# A nanobody against Cas2

The binder in this study covers a patch of the CRISPR-associated endoribonuclease Cas2 from Alphaproteobacteria where two helices lie beside a strand and the loop that follows it. The surface mixes charged and polar groups with aliphatic and aromatic side chains. Every structure and every gain, loss or tie described here is estimated by computation, not measured.

Target: MALFVISYDLHNQRDYPRIWQRLEELGAAKLLESLWLLDINNSTTEVRDHLKSYIDQDDSLAVIELKQGSMWATVRAMPNGINWLKQHLRS

Starting nanobody: QVQLQESGGGLVQPGGSLRLSCAASGSTFSIKAMGWYRQVPGKERELVATITNDGRTNFADSARGRFTISRGNAKNTVYLQMNNLKPEDTAVYYCWSVYRRGGIYLTWGQGTQVTVSS

Computed backbone of the complex, before any changes:
Amino acid sequence: MALFVISYDLHNQRDYPRIWQRLEELGAAKLLESLWLLDINNSTTEVRDHLKSYIDQDDSLAVIELKQGSMWATVRAMPNGINWLKQHLRS
Amino acid sequence: QVQLQESGGGLVQPGGSLRLSCAASGSTFSIKAMGWYRQVPGKERELVATITNDGRTNFADSARGRFTISRGNAKNTVYLQMNNLKPEDTAVYYCWSVYRRGGIYLTWGQGTQVTVSS
């Protein structure tokens, strides 16, 4: 089991970017408009390579692994993301 | 560990049809979503179609209207029906699955070649 922060910069504006549905299918939780949290049993590079297929060639993507027990703080973040943080990063 | 087995690829003429199948097997798992992507050598992978456990589907623009995706009776199998095939559909088609087995996993098959010869 590994925990990830995923963030992207999308240049082509869509009402529903392709990466959103894929992140939802992976069970990710949206914390901010372009920042998601994910618990999945894959490597950092596997997650990056999979998600890369759902952004455009001029877009950017970062996948960063979180340690268990990492501290967090938010202001006006989305409820599903806050619930994810409480569930996975509170000891 | 869940394994995916693709079948149904091959050579077809433009305008023809193929049906790809992918079966998930392994011990004690539940499928959350399955789908297909394709890759032409030297190019990035392209989403083709996705189907979730509750039946929601999504398609790439290049596939919409020509391809359909469905699940089998046990919901551990996915089918991709490809109609009106074009040379640009030539690629290796990979089945992928998101499944739960204690945690969430993403896995891929080995791929099946589809060649549309003009």
């Amino acid at each position: 089991m590994a925990l990830f922060v995923i963030s992207y910069d999308l240049h082509n504006q869509r009402d529903y970017p392709r990466i959103w549905q894929r992140l939802e299918e992976l069970g990710a939780a949206k914390l901010l408009e372009s920042l998601w949290l994910l618990d999945i049993n894959n490597s950092t590079t596997e997650v990056r390579d999979h998600l890369k297929s759902y952004i455009d060639q001029d877009d950017s993507l970062a996948v960063i692994e979180l340690k268990q027990g990492s501290m967090w703080a938010t202001v006006r973040a989305m409820p599903n993301g806050i619930n994810w943080l409480k569930q996975h990063l509170r000891s | 560990q869940v394994q995916l087995q693709e079948s149904g690829g091959g050579l077809v003429q433009p305008g023809g049809s193929l049906r790809l199948s992918c079966a998930a097997s392994g011990s004690t798992f539940s499928i959350k979503a399955m789908g297909w992507y394709r890759q032409v050598p030297g190019k990035e992978r392209e989403l083709v179609a996705t189907i979730t456990n509750d039946g929601r589907t999504n398609f790439a623009d290049s596939a919409r209207g020509r391809f359909t995706i469905s699940r089998g009776n046990a919901k551990n199998t996915v089918y991709l029906q490809m109609n009106n095939l074009k040379p640009e559909d030539t690629a290796v088609y990979y089945c992928w699955s998101v499944y739960r087995r204690g945690g969430i996993y993403l896995t891929w098959g080995q791929g099946t070649q589809v060649t549309v010869s003009s």

Numbering is sequential along each chain, with no antibody scheme applied. At the outset, the binder's CDR2 meets target Gln21 and Glu25, while CDR3 reaches target Arg22, Leu26, His50 and the stretch from Ile40 to Asn42. Framework residues rest against target Glu46 and Tyr54. Each round alters the running best, initially this design.

## Round 1: Thr50→Pro

Predicted binding after Thr50→Pro is on par with that of the running best. This CDR2 threonine only grazes target Gln21 and Glu25, and proline only grazes target Tyr54, so little seems to be at stake. Threonine stays.

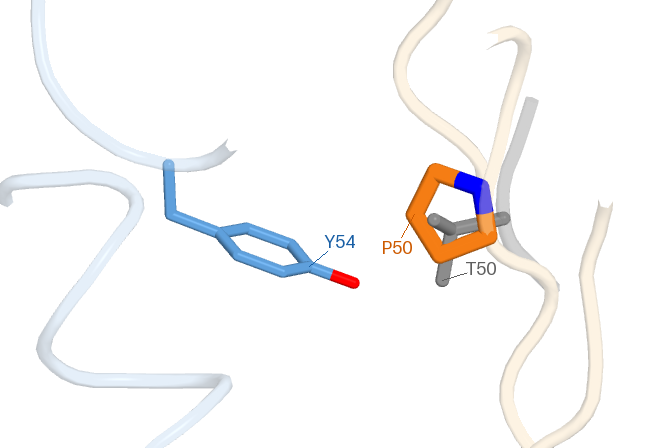
Thr50→Pro near target Tyr54, with the old binder laid onto the new pose (old side chain gray, new orange, target residues blue). Here and below, any dashes link polar atoms that lie close in one sampled model; the text follows the consensus of the predictions, so the two can differ.

## Round 2: Leu106→Thr

On this prediction, Leu106→Thr would make binding weaker. The CDR3 leucine lies against target Leu26 and His50 and makes a backbone hydrogen bond to target Asn42. The variant cannot be placed reliably, but a shorter, more polar side chain plausibly covers that patch less well.

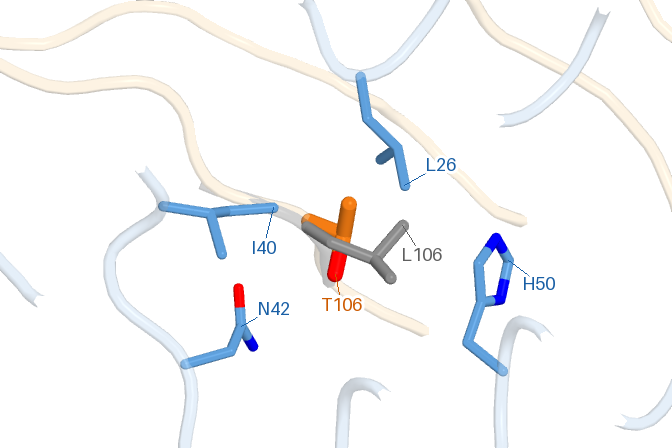
Leu106→Thr overlaid on the earlier pose, with target Leu26, Asn42 and His50.

## Round 3: Asn58→Thr and Leu106→Glu

As for Asn58→Thr with Leu106→Glu, the binder ends up binding worse in the model, and its position is uncertain. The pair removes a CDR2 asparagine that hydrogen-bonds to target Gln21 and puts a charge where leucine met target Leu26. Either could be responsible.

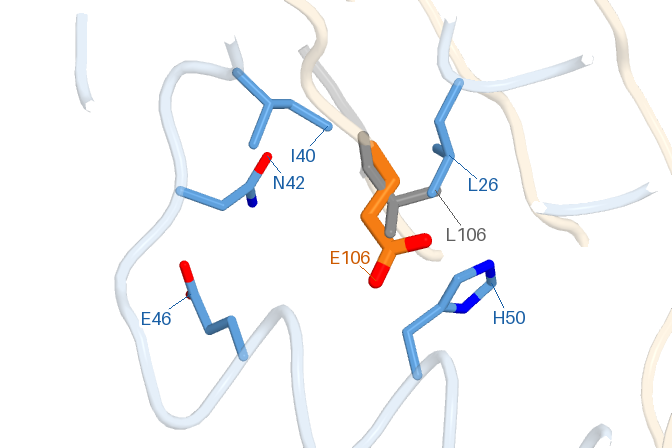
Leu106→Glu overlaid on the earlier pose, with target Leu26, Glu46 and His50.

## Round 4: Ile104→Thr and Tyr105→Leu

Incorporating Ile104→Thr and Tyr105→Leu is expected to reduce affinity. In CDR3, Ile104 touches target Ile40 and hydrogen-bonds through its backbone to target Asn41, against which Tyr105 rests. No dependable pose emerges, and the two effects cannot be separated here.

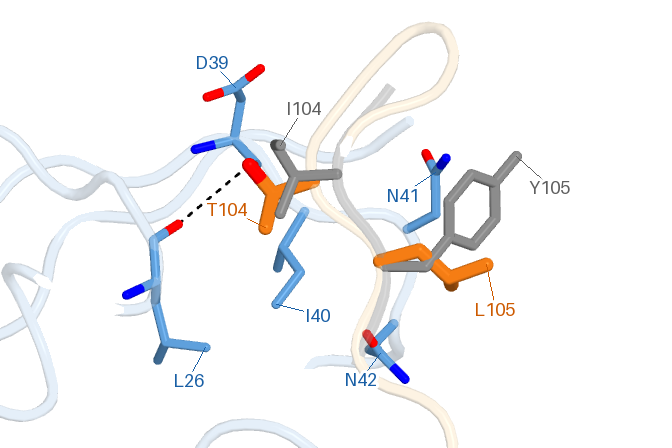
Ile104→Thr and Tyr105→Leu beside target Ile40, Asn41 and Asn42.

## Round 5: Leu106→Arg

The computed binding outcome for Leu106→Arg, relative to the running best, is a loss. The new contacts are unresolved, though a bulky, charged guanidinium group is probably costly to bury where leucine meets target Leu26 and His50.

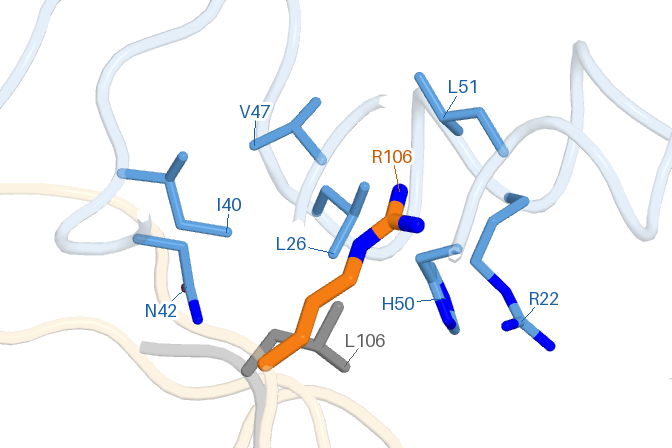
Leu106→Arg overlaid on the earlier pose, with target Arg22, Leu26 and His50.

## Round 6: Gly103→Ile

Predicted binding after Gly103→Ile is worse than that of the running best. The CDR3 glycine merely brushes target Asn41, and the variant has no settled placement. Contacts offer no explanation, but the loop may need glycine's conformational freedom.

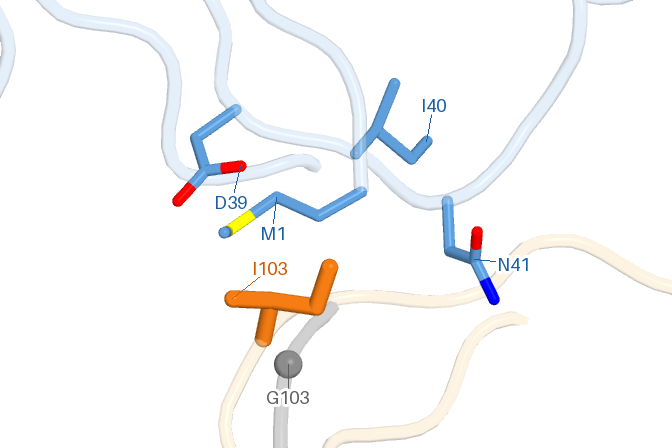
Gly103→Ile near target Asp39, Ile40 and Asn41.

## Round 7: Leu106→Lys

By this estimate, Leu106→Lys would weaken binding, and the pose is again doubtful. Lysine offers hydrocarbon to target Leu26 and His50, but its flexible, charged chain seems a poor stand-in for leucine's compact branch.

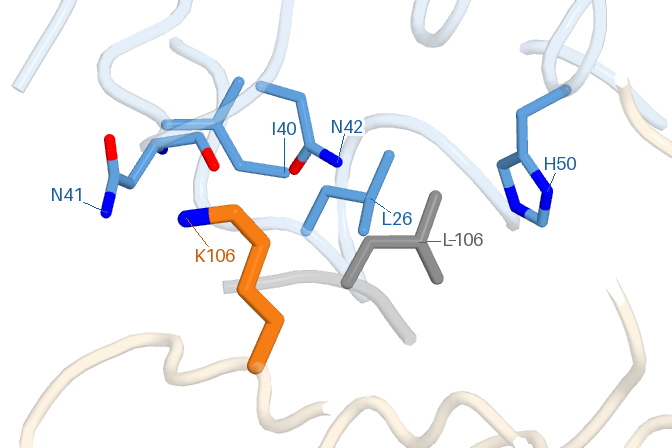
Leu106→Lys with target Leu26, Asn42 and His50.

## Round 8: Leu106→Pro

With Leu106→Pro, the binder ends up binding worse in the prediction, with no trustworthy geometry. Proline lacks both leucine's reach and a backbone NH, which could compromise the packing against target Leu26 and His50 and the hydrogen bond to target Asn42.

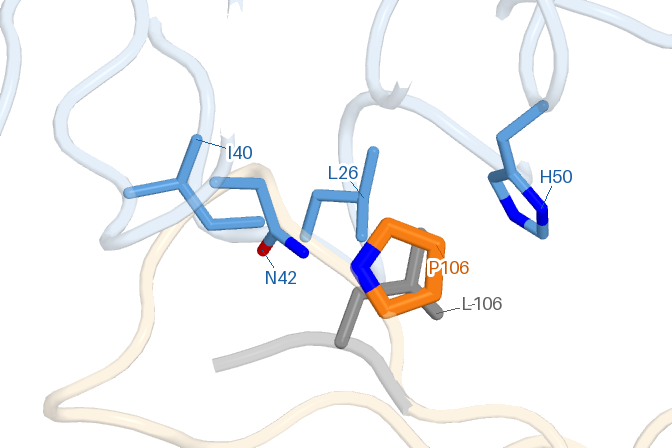
Leu106→Pro overlaid on the earlier pose, with target Leu26, Asn42 and His50.

## Round 9: Tyr105→Leu

Incorporating Tyr105→Leu alone is predicted to lower affinity, so this substitution could account for round 4. Although the variant's placement is unclear, purely aliphatic leucine may suit the amide of target Asn41 less well than tyrosine does. The starting design remains the running best.

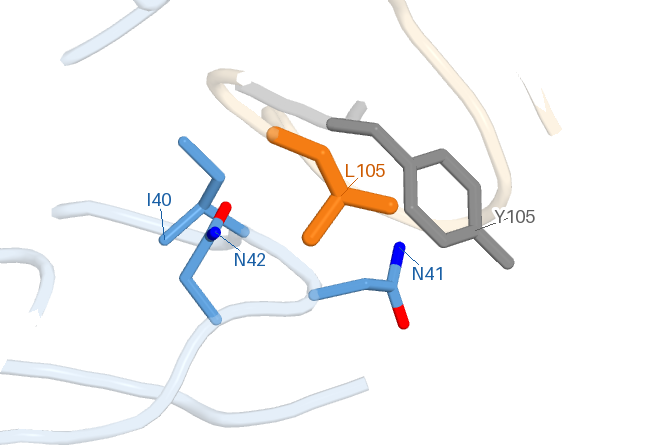
Tyr105→Leu overlaid on the earlier pose, with target Ile40, Asn41 and Asn42.

## Round 10: Ile104→Ala

Against the running best, the modelled binding outcome for Ile104→Ala is a gain. Alanine keeps the contact with target Ile40 and the main-chain pairing with target Asn41. It also touches target Leu26 and pairs with the backbone of target Asp39. The smaller side chain apparently lets CDR3 settle along the target's strand.

Farther away, binder Thr50 gains a hydrogen bond to target Tyr54, while binder Arg56 meets target Gln21 and forms a salt bridge with target Glu25. Ala104 is carried forward.

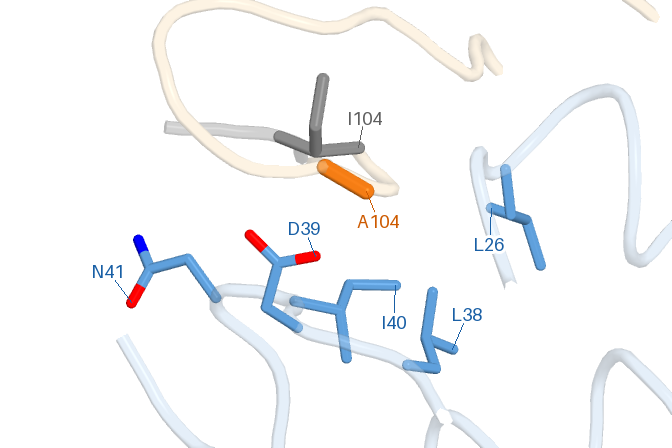
Ile104→Ala among target Leu26, Asp39, Ile40 and Asn41.

## Round 11: Gly102→His and Leu106→Phe

Binding after Gly102→His and Leu106→Phe is predicted to fall below that of the running best. Gly102, in CDR3, skims target Asp39, and Leu106 now contacts target His50 and Asn42. Either larger ring might crowd the loop, but the pose is too uncertain to assign blame.

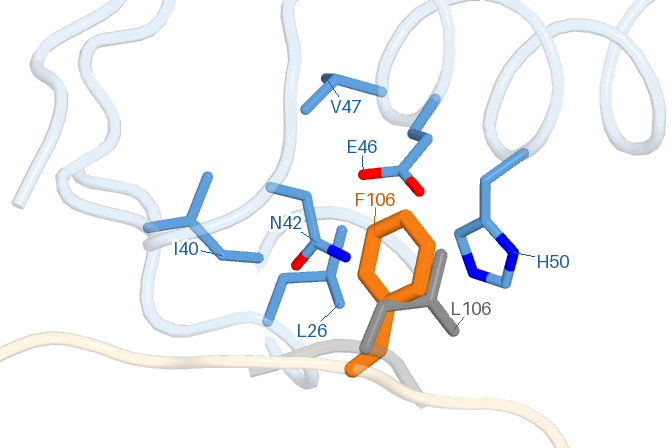
Leu106→Phe with target Leu26, Asn42 and His50.

## Round 12: Leu106→Pro

On this prediction, Leu106→Pro would make binding far weaker in the Ala104 background. No credible arrangement is found. As in round 8, proline probably disturbs the backbone hydrogen bond to target Asn42 and covers target His50 poorly.

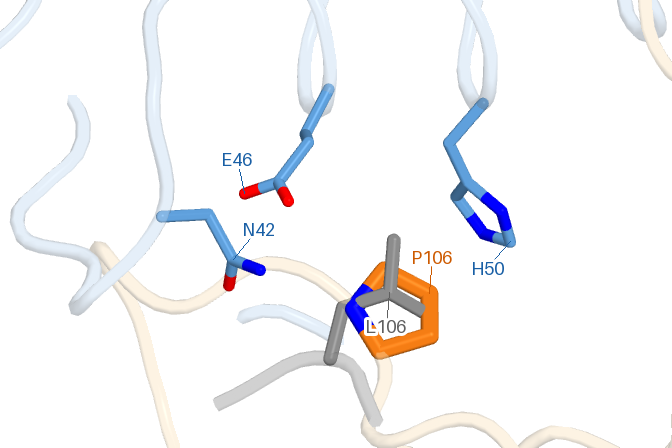
Leu106→Pro overlaid on the earlier pose, with target Asn42, Glu46 and His50.

## Round 13: Thr52→Ser

As for Thr52→Ser, the binder ends up binding far better in the model. The CDR2 threonine makes only glancing contact with target Gln21 and Glu25, whereas serine hydrogen-bonds to both. Shedding the methyl group likely frees the hydroxyl to face these helix residues, outweighing the lost bond between binder Thr50 and target Tyr54. Ser52 is kept.

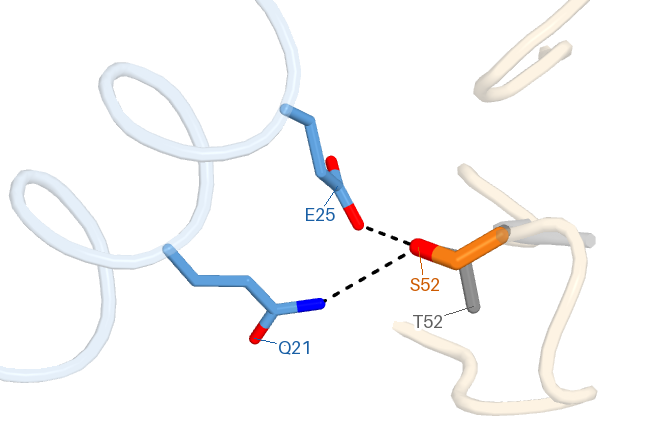
Thr52→Ser facing target Gln21 and Glu25.

## Round 14: Ala104→Pro

Incorporating Ala104→Pro is expected to reduce affinity sharply, and leaves the pose undetermined. Alanine nestles against target Leu26 and Ile40 while pairing with the backbone of target Asp39 and Asn41. Proline cannot donate a backbone hydrogen bond and presumably breaks this strand-like pairing.

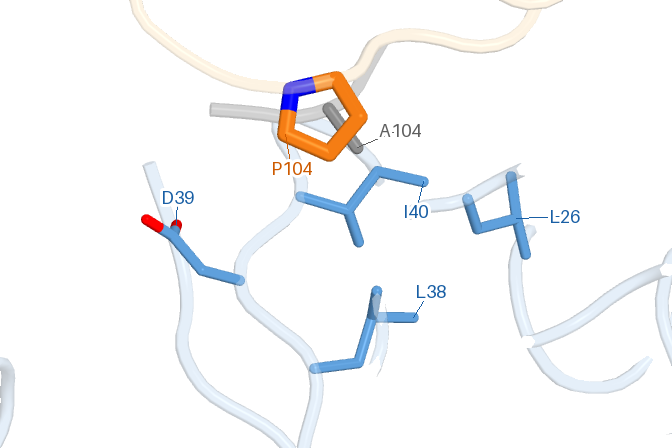
Ala104→Pro with target Leu26, Asp39 and Ile40.

## Round 15: Tyr105→Ile

The predicted binding outcome for Tyr105→Ile is a loss. In the running best, tyrosine both touches and hydrogen-bonds to target Asn41. Isoleucine retains only the packing, and binder Arg100 loses its salt bridge with target Asp39. Together with the leucine result, this suggests that hydrocarbon alone is insufficient here.

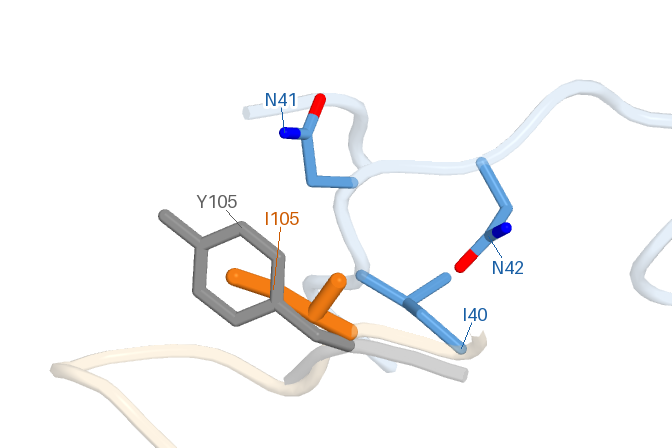
Tyr105→Ile beside target Ile40, Asn41 and Asn42.

## Round 16: Asn58→Asp and Val98→Ile

Computed binding after Asn58→Asp and Val98→Ile is better than that of the running best. Asn58 has by now little contact with target Gln21, whereas aspartate forms salt bridges with target Arg18 and Arg22 and lies against target Tyr54. In CDR3, the longer isoleucine keeps valine's contact with target Leu26 and also reaches target His50.

Binder Thr50 regains its hydrogen bond to target Tyr54, and binder Ser52 adds one to target Arg22. Neither substitution is tested alone, and both are carried forward.

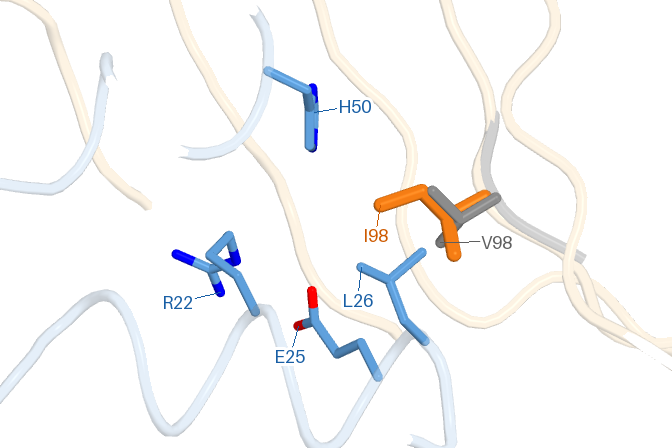
Val98→Ile with target Arg22, Leu26 and His50.

## Round 17: Gly103→Tyr

By this estimate, Gly103→Tyr would make binding weaker. Glycine lightly touches target Met1 and Asp39. Tyrosine lies against both and against target Asn41, and binder Tyr105 gains contact with target Asn42. These added contacts do not explain the loss; as with isoleucine, replacing glycine may strain the loop.

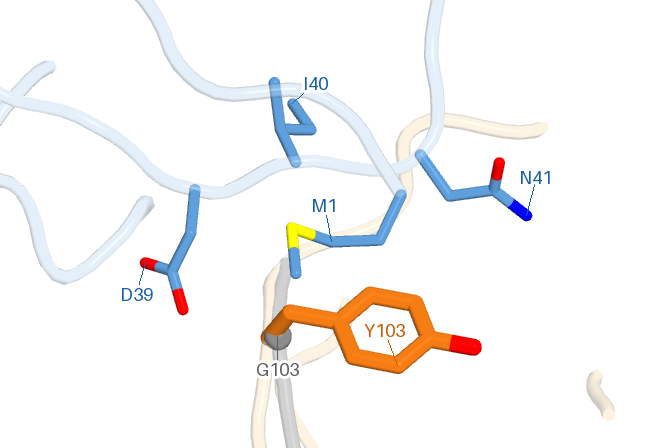
Gly103→Tyr against target Met1, Asp39 and Asn41.

## Round 18: Ile98→Val and Tyr105→Gln

With Ile98→Val and Tyr105→Gln, the binder is predicted to bind about as well as before. Valine keeps target Leu26 but gives up target His50, while glutamine preserves both the packing and the hydrogen bond to target Asn41. The tie hints that Asp58 matters more than Ile98, although opposing effects could cancel. The running best is unchanged.

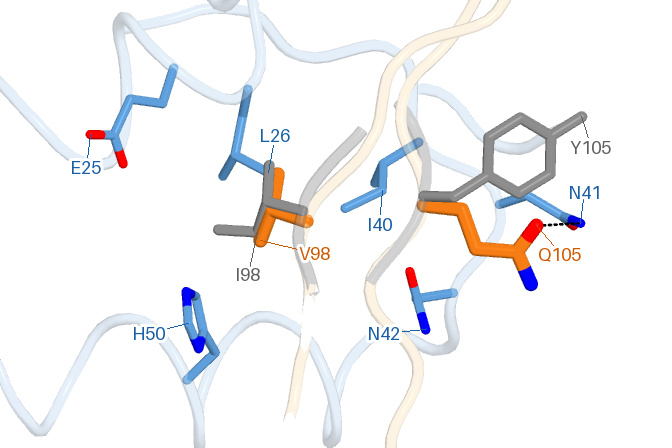
Tyr105→Gln and Ile98→Val with target Leu26, Asn41 and His50.

## What this surface asks of a binder

The best design comes from round 16 and carries Thr52→Ser, Asn58→Asp, Val98→Ile and Ile104→Ala. It is predicted to bind far better than the start, with a confidently modelled interface.

Final nanobody: QVQLQESGGGLVQPGGSLRLSCAASGSTFSIKAMGWYRQVPGKERELVATISNDGRTDFADSARGRFTISRGNAKNTVYLQMNNLKPEDTAVYYCWSIYRRGGAYLTWGQGTQVTVSS

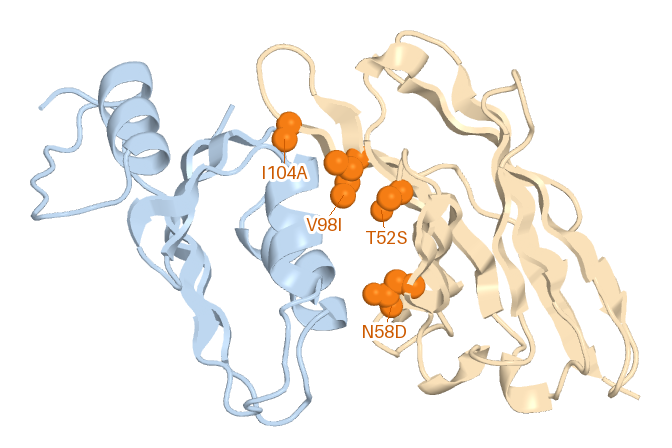
The final complex, with the target pale blue, the binder pale orange and the side chains that differ from the start as orange spheres.

Along the target's strand and loop, the predictions favor a small residue at binder position 104, with a backbone free to pair with target Asp39 and Asn41. Binder Leu106, against target His50, outperforms every replacement tried. Position 105 appears to need a side chain that can hydrogen-bond to target Asn41, such as tyrosine or perhaps glutamine, and position 98 a branched aliphatic residue against target Leu26.

On the helix facing CDR2, they favor polar complements: the small hydroxyl of binder Ser52 among target Gln21, Arg22 and Glu25 and, less certainly, the negative charge of binder Asp58 opposite target Arg18 and Arg22. They disfavor proline at binder positions 104 and 106, charged or short polar groups at 106, aliphatic side chains at 105, and bulk in place of Gly103.